Designing a minibinder against a Spirochaetales nucleotidyltransferase

The target is a nucleotidyltransferase from Spirochaetales, with this sequence: MEERLTLLRQQCVAAIEDFERALSYNFASLDSELLDILRNGQAQKFEFTVEICWKTLKEFIFKTHGFDLISPKAVIKKYFELGYLNYEELDRFLHALDIRNSFSHIYNKAVFLELYNQIITYKGFFPQILKKMD

The starting minibinder is: MSERQRRFAELWNRLFELIERLQKGEDEEEVAEELIEVGFELAFFFYKYGGFDYEEAKEFFERILRVLARVLEEKKKKKKKK

The predicted pose of the binder on its target:
């Protein structure tokens, strides 16, 4: 159990660093198709980051507070109820879960671009959430 | 994170690095070979695990090939202008 939380935290830090790095690449001379490939990769990094973050929080809550929660939204709401998040952070993380769930249904170009524009606003968000665990 | 998820993340990391090297003009033949390999692996991953049908996976891979072809043609034109 202690090894599991430690592993998940390490994976979460790595995923966050990968996502932040993906958003920082300077592809200033990209043609449109290369830019589309980059955006797909950034979206995949976001999806993995959301996934590992809520699973890490699930394990943290279980180990520290004894709650064994099943759904991602239940985990994030409990993290808020326990005092780790303010309301804005709660709302943003719940929205991140909605964005991730949208990817599970199929990639449509128009829908993808709308989601992508929301995804890039998460630069810097997940590092703040991870710090809450001390 | 499953082994599958870890591999997918690593493929994207490699793709980003290869694209950056390609734009810098470093090791073009090696980069081209690896970009084709990584592109195929990503397309296959999308087809097998990502909900893409055959046409969607094929289009993803063809896009990578078109990008590579354009970059290599641009390098030829720049060499001729020198």
């Amino acid at each position: 159990m202690e090894e599991r939380l430690t592993l998940l935290r390490q994976q979460c830090v790595a995923a966050i660093e990968d996502f932040e790095r993906a958003l920082s690449y300077n592809f200033a001379s990209l043609d449109s198709e290369l830019l589309d490939i980059l955006r797909n990769g950034q979206a995949q990094k976001f999806e993995f980051t959301v996934e590992i973050c809520w699973k890490t929080l699930k394990e943290f809550i279980f180990k520290t507070h004894g709650f064994d929660l099943i759904s991602p939204k239940a985990v994030i709401k409990k993290y808020f109820e326990l005092g780790y998040l303010n309301y804005e952070e709660l709302d943003r993380f719940l929205h991140a879960l909605d964005i991730r769930n949208s990817f599970s249904h199929i990639y449509n170009k128009a829908v993808f671009l709308e989601l992508y524009n929301q995804i890039i606003t998460y630069k810097g968000f997940f590092p703040q959430i991870l710090k809450k665990m001390d | 994170m499953s082994e599958r998820q870890r591999r997918f993340a690593e493929l994207w990391n490699r793709l980003f690095e290869l694209i950056e090297r390609l734009q810098k003009g470093e090791d073009e033949e090696e980069v081209a070979e690896e970009l084709i390999e990584v592109g195929f692996e990503l397309a296959f991953f999308f087809y097998k695990y990502g909900g893409f049908d055959y046409e969607e996976a094929k289009e993803f891979f063809e896009r990578i090939l078109r990008v590579l072809a354009r970059v290599l043609e641009e390098k030829k034109k720049k060499k001729k202008k020198k």

Every structure described here, and every gain, loss or tie, is a computed estimate and not a measurement.

The first variant, A9V+F16Y, is predicted to bind much more weakly than the starting design, our initial baseline. In that design's first helix, Ala9 makes a backbone hydrogen bond to target Lys45, and Phe16 rests against target Ala22, Tyr25, Leu38 and Gly41. The variant cannot be placed reliably, so its contacts are unknown. A branched valine or an added hydroxyl may crowd these sites.

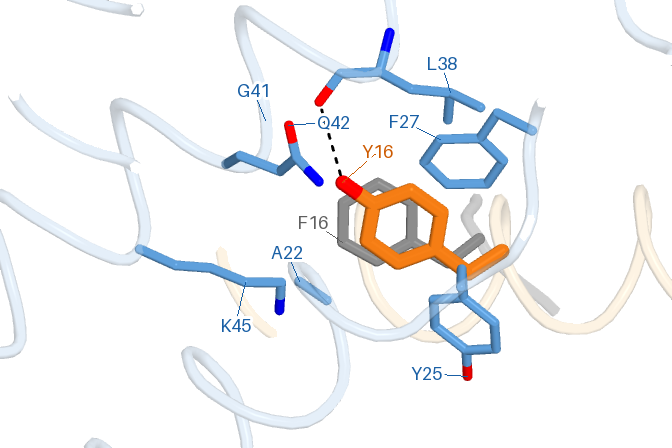
F16Y near target Ala22, Tyr25, Leu38 and Gly41, with the old side chain gray, the new one orange and target residues blue. Each close-up shows one of several predicted models, with close polar atoms joined by dashes; a bond that most other predictions lack is treated as absent in the text.

N13D+Q23S+E56M is predicted to bind worse, and its placement is also uncertain. Binder Asn13 hydrogen bonds to target Asp18 and Lys45, whereas Gln23 only grazes the target and Glu56 has no stable contact. Aspartate lacks asparagine's hydrogen bond donor and would bring negative charge next to target Asp18, a plausible cause of the loss.

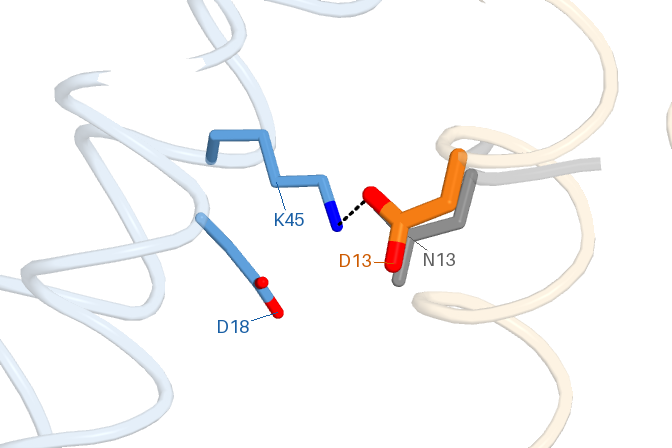
N13D beside target Asp18 and Lys45.

R63N+V67W underperforms badly in silico. Both positions lie on the binder's third helix, where Arg63 lies against target Glu33 and Ile37, and Val67 against Glu33 and Leu34. No dependable binding arrangement emerges, but tryptophan may be too large for the space that valine fills.

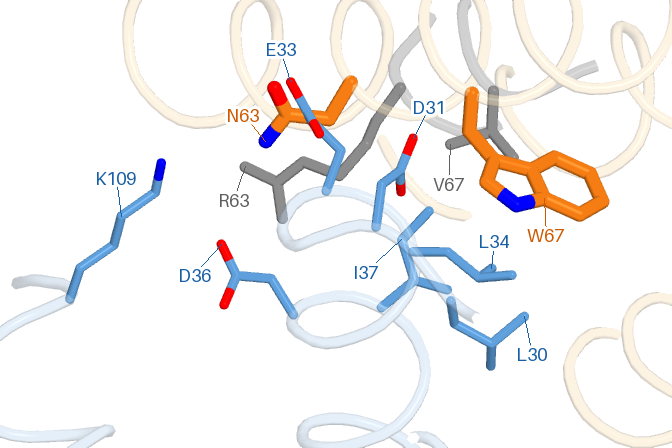
V67W and R63N near target Glu33, Leu34 and Ile37.

A9S+N13S is predicted to bind more tightly and becomes the baseline. Binder Ser9 keeps the backbone bond to target Lys45, adds another hydrogen bond to it and touches Phe48. Binder Ser13 holds on to Lys45, though not to Asp18 in this model, and binder Met1 trades its bond to target Gln11 for contact with Ile52. Small hydroxyl side chains seem to suit the charged groups here, offering hydrogen bonds with little bulk.

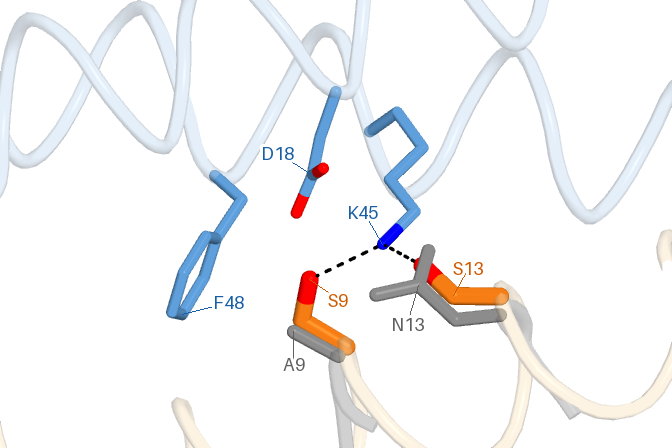
A9S and N13S with target Asp18, Lys45 and Phe48.

F8L+I19V+E74M is predicted to bind better, and all three substitutions are carried forward. Binder Leu8 meets target Gln44 as phenylalanine did, and Met74 makes no lasting contact. Binder Val19, though smaller than isoleucine, adds target Leu30 and Leu38 to its partners Phe27 and Leu34. Nearby, binder Leu15 reaches target Leu38, while binder Gln23 touches Leu30 and bonds to the backbone of Asn26. The first helix may be settling more snugly onto this hydrophobic patch.

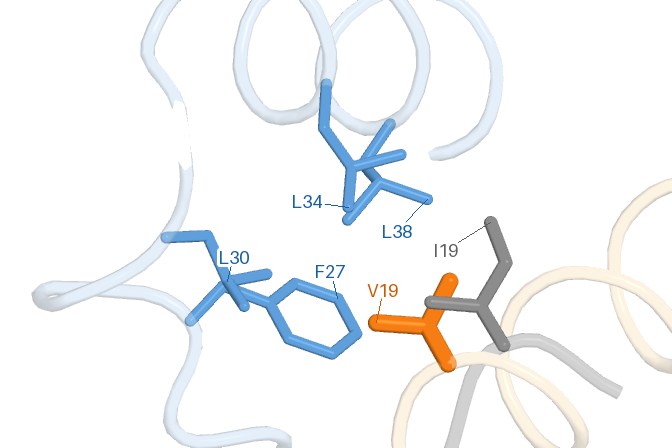
I19V among target Phe27, Leu30, Leu34 and Leu38.

By the model, Q5L+R6K+F16R is far less likely to bind. Binder Gln5 lies against target Phe48 and Arg6 just brushes Gln11, but Phe16 is surrounded by target residues including Ala22, Tyr25, Phe27 and Leu38. With no trustworthy structure for the variant, we can only infer that a charged arginine fits poorly in this largely nonpolar pocket.

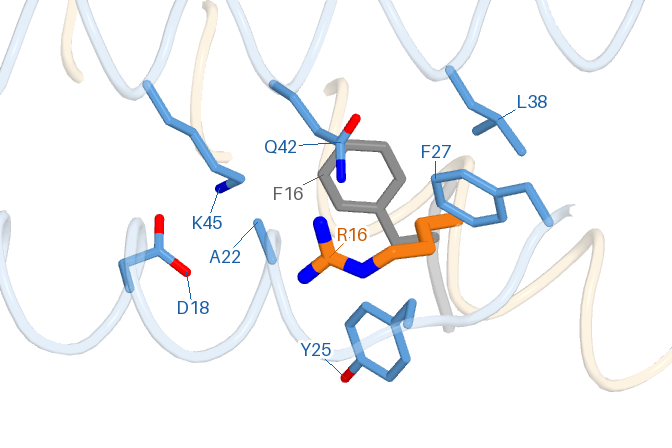
F16R with target Ala22, Tyr25, Phe27, Leu38 and Lys45.

W12S+S13W+R63K is predicted to bind much worse and finds no clear placement. Binder Trp12 covers target Ile37, Asn40, Gly41 and Gln44; a glycine leaves room on a helix surface for a broad ring, which serine cannot replace. Tryptophan at 13 would meanwhile crowd the site where binder Ser13, in the current baseline's model, bonds to both target Asp18 and Lys45. Binder Lys63 keeps the charge that pairs with target Glu33 and looks like the mildest change.

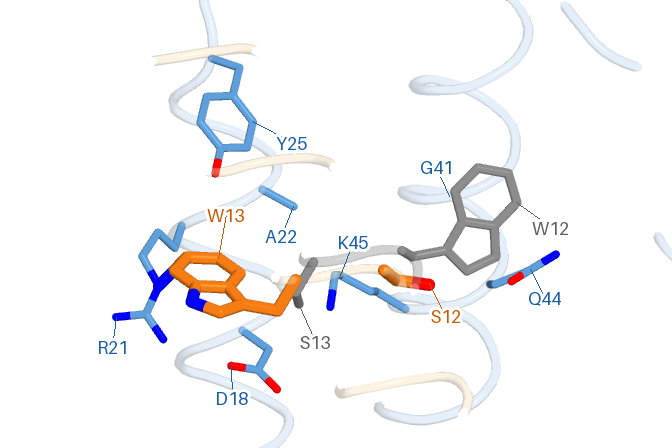
S13W and W12S near target Asp18, Gly41, Gln44 and Lys45.

S9W+E20Y falls far below the baseline in silico. Binder Trp9 lies against target Ala15, Asp18 and Lys45 and keeps the backbone bond, but serine's other hydrogen bonds to Asp18 and Lys45 disappear. Binder Tyr20 touches target Tyr25 as glutamate did, while binder Arg63 loses its salt bridge to target Glu33. Covering charged groups with a ring in place of hydrogen bonding to them is probably a poor exchange.

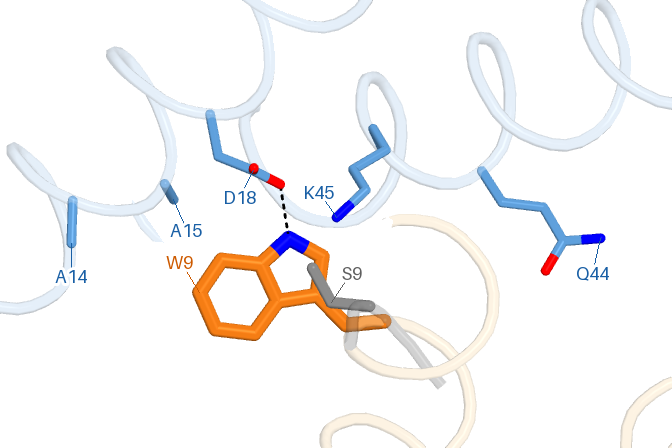
S9W beside target Ala15, Asp18 and Lys45.

For L8Y+E17Q, the model predicts much weaker binding. Binder Tyr8 still meets target Gln44, and Gln17, like the glutamate before it, scarcely reaches target Tyr25. Binder Gln5 does lose target Phe48, perhaps because the larger ring nudges that end of the helix, but the contacts do not explain so large a drop.

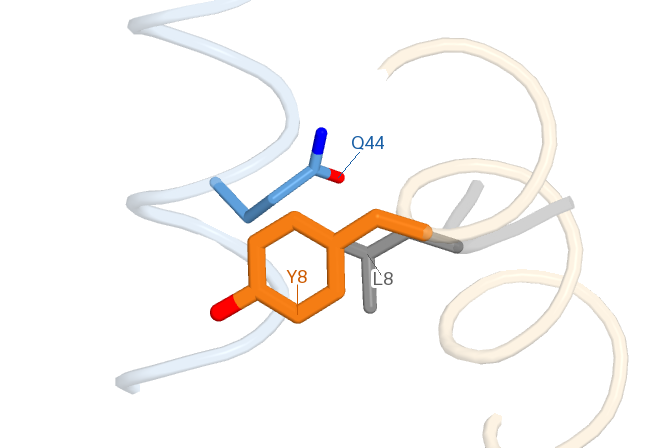
L8Y next to target Gln44.

S9V+S13P is much less likely to bind, by the model, and cannot be positioned with any certainty. It removes both binder hydroxyls facing target Asp18 and Lys45. Proline also lacks the backbone NH that a helix needs, so it may distort the first helix in the middle of its binding face.

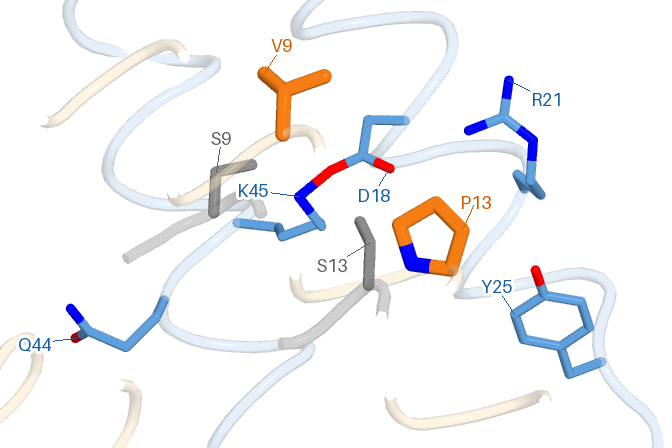
S9V and S13P near target Asp18 and Lys45.

V67A+V71T outperforms the baseline in silico and replaces it. Binder Ala67 keeps target Leu34 and touches Asp31 in place of Glu33. Binder Thr71 just reaches target Asp31, where valine had no stable contact, and binder Ile64 loses target Ile37. The contact changes are modest, but a smaller residue at 67 and a more polar one at 71 may let the third helix sit more comfortably by this acidic stretch.

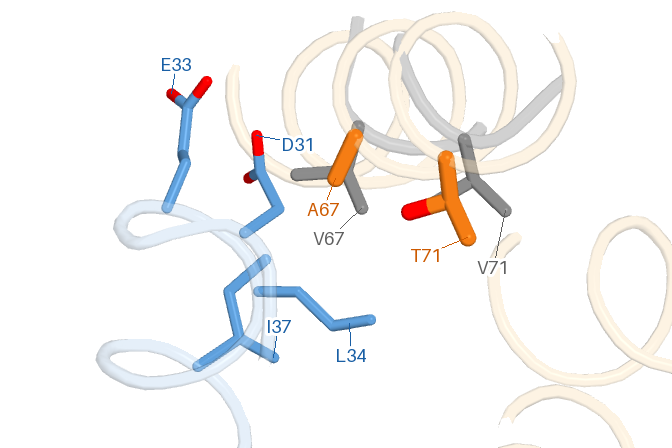
V67A and V71T with target Asp31, Glu33, Leu34 and Ile37.

L8F+S9T+L15K+R70D is predicted to bind far more weakly, with no reliable complex to inspect. Binder Arg70 forms salt bridges with target Asp31 and Glu33, which aspartate would repel, and lysine at 15 puts a charge where leucine meets target Leu38. The substitutions at 8 and 9 add bulk near target Gln44 and Lys45. Any of these could contribute.

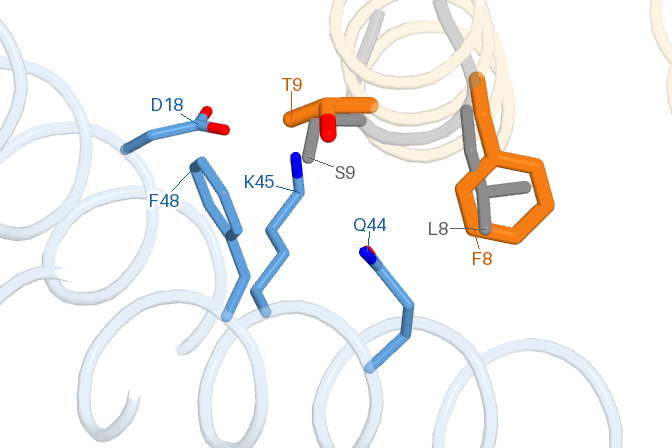
L8F and S9T, with the variant laid onto the earlier design's pose, near target Asp18, Gln44, Lys45 and Phe48.

M1T+R63K+R66N is predicted to bind about as well as the baseline, which stays in place. Binder Thr1 gives up methionine's contacts with target Gln11 and Phe48. Binder Lys63 and Asn66 lose the arginines' salt bridges, to target Glu33 and Asp36 from 63 and to Glu33 from 66. These interactions appear dispensable, perhaps because exposed charge pairs compete with water, and binder Arg70 is still available to the acidic stretch.

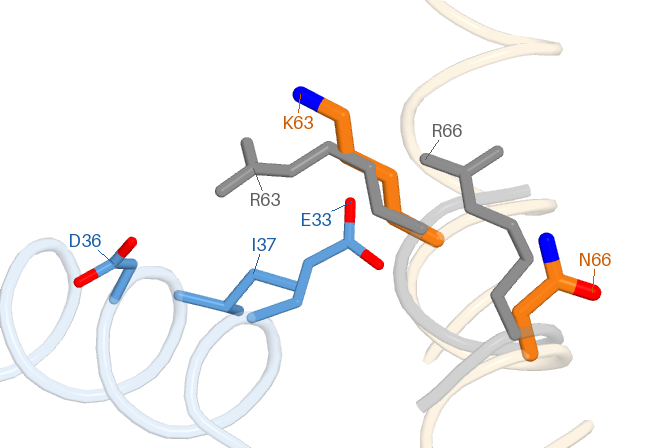
R63K and R66N near target Glu33, Asp36 and Ile37.

Q5E+A69E makes little difference in silico and is not kept. Binder Glu5 lies against target Phe48 just as glutamine did, presumably using the same short nonpolar stretch of side chain. Binder position 69 stays clear of the target either way.

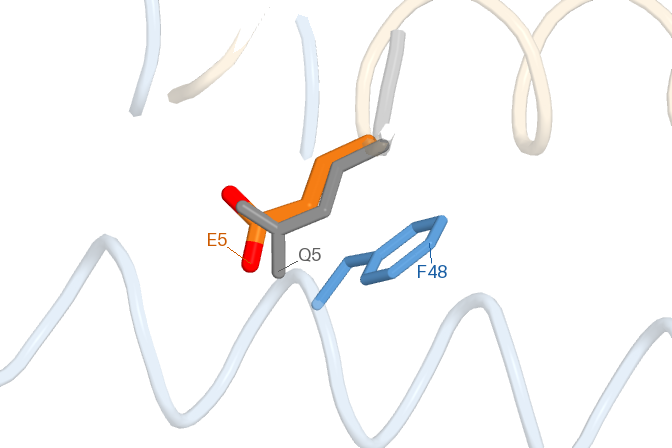
Q5E against target Phe48.

E17G+Q23R+R66N+R70K is predicted to bind worse. Binder Arg23 keeps the bond to the backbone of target Asn26 but loses Leu30. Binder Lys70 pairs with target Asp31 but not Glu33, Asn66 also lets go of Glu33, and Ala67 loses Asp31. Since R66N was tolerated earlier, giving up both of these links to Glu33 may be what costs. Glycine at binder position 17, which hardly meets the target, could also loosen the helix.

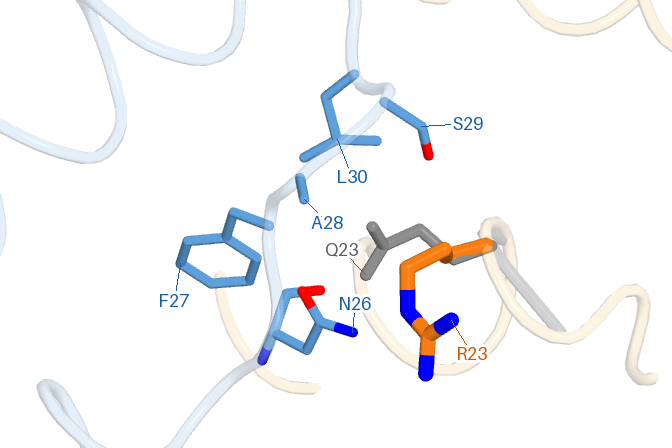
Q23R beside the target loop from Asn26 to Leu30.

F60M+R63Q ties with the baseline in silico and is set aside. Binder Met60 has only a glancing contact with target Ile37, but Gln63 stays against that residue and binder Ile64 regains it. The salt bridges from position 63 are gone, which again suggests that they are optional.

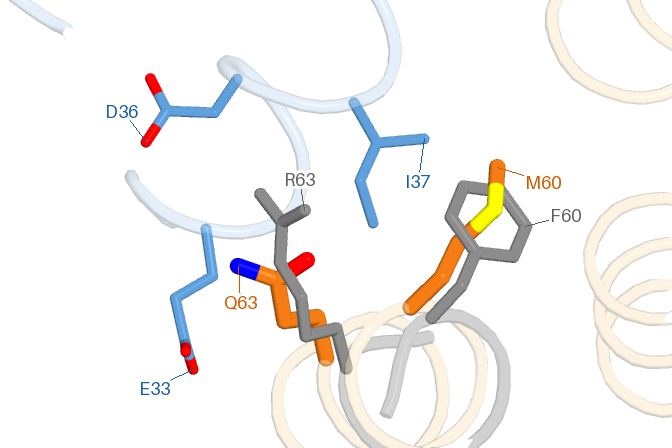
R63Q and F60M near target Glu33, Asp36 and Ile37.

Predicted binding is essentially unchanged for L15Y+E20A, so the baseline stands. Binder Tyr15 keeps target Leu38, adds Ile37 and bonds to the backbone of Leu34, while Ala20 touches target Tyr25 and Phe27. Binder Ile64 also picks up target Ile37. However, binder Phe16, Val19 and Gln23 lose target Phe27, Leu34 and Leu30 respectively, so gains and losses may cancel.

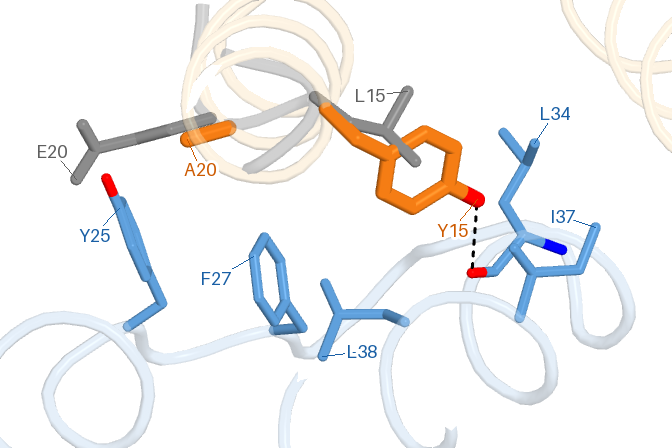
L15Y and E20A with target Tyr25, Phe27, Leu34, Ile37 and Leu38.

Q5E+E29A+L35G+F45A is predicted to bind more tightly and becomes the baseline. Binder Glu5 retains target Phe48, and the other three positions, all on the second helix, make no stable target contact before or after. Binder Leu8 shifts from target Gln44 to Phe48, Trp12 gains a hydrogen bond to Gln44, and Ile64 replaces Phe60 against Ile37, while Ala67 loses target Asp31. Q5E was part of a neutral variant earlier, so the smaller second-helix residues may act indirectly by letting the binder's helices repack. The contacts alone do not establish this.

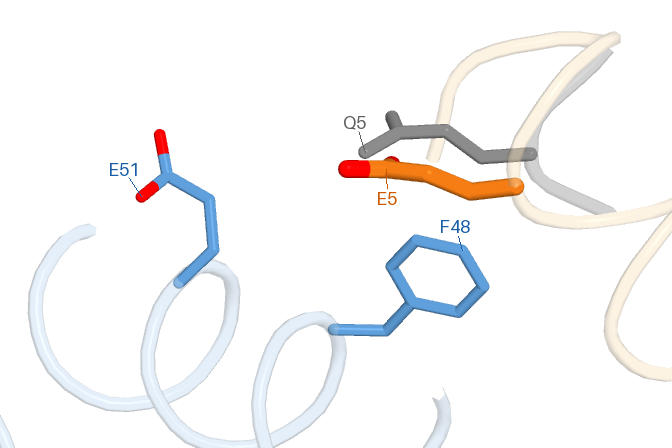
Q5E near target Phe48 and Glu51.

This last variant is the best overall, with a confidently modelled interface and far better predicted binding than the start. It carries Q5E+F8L+A9S+N13S+I19V+E29A+L35G+F45A+V67A+V71T+E74M, and its sequence is: MSERERRLSELWSRLFELVERLQKGEDEAEVAEEGIEVGFELAFAFYKYGGFDYEEAKEFFERILRALARTLEMKKKKKKKK

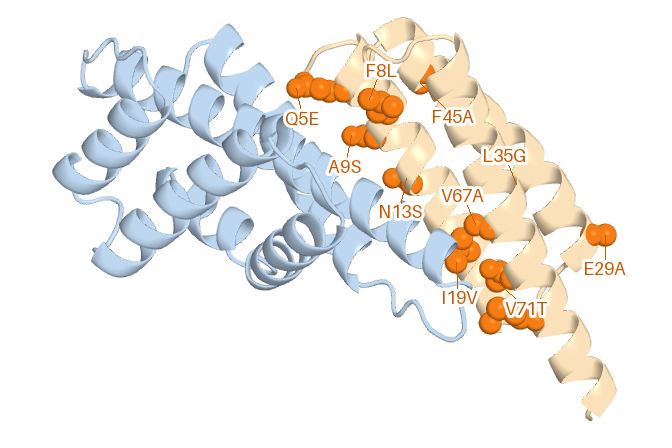
The final complex, with the target pale blue, the binder pale orange and side chains that differ from the start as orange spheres.

The predictions favor a binder whose first helix carries most of the interface, although substitutions always came in groups and individual roles remain inferences. That helix presents Trp12 over target Ile37 and Gly41, Phe16 in the pocket by target Ala22, Tyr25 and Leu38, and a compact hydrophobic Val19 against target Phe27, Leu30, Leu34 and Leu38. Small, hydrogen bonding serines at binder positions 9 and 13 suit the site around target Asp18 and Lys45. Binder Leu8 covers target Phe48, Gln23 bonds to the target's loop backbone, and position 15 accepts leucine or tyrosine.

On the binder's third helix, the predictions favor a small residue at 67, threonine at 71 and arginine at 70 facing target Asp31 and Glu33. Binder Thr71 and Met74 also reach target Leu30 in the final model, while the arginines at 63 and 66 appear replaceable. The changes to avoid, judging by the variants that contain them, are bulky or branched residues at 9, aspartate, tryptophan or proline at 13, loss of the ring at 12, tyrosine at 8, polar or charged groups at 16, lysine at 15, a large residue at 67 and negative charge at 70.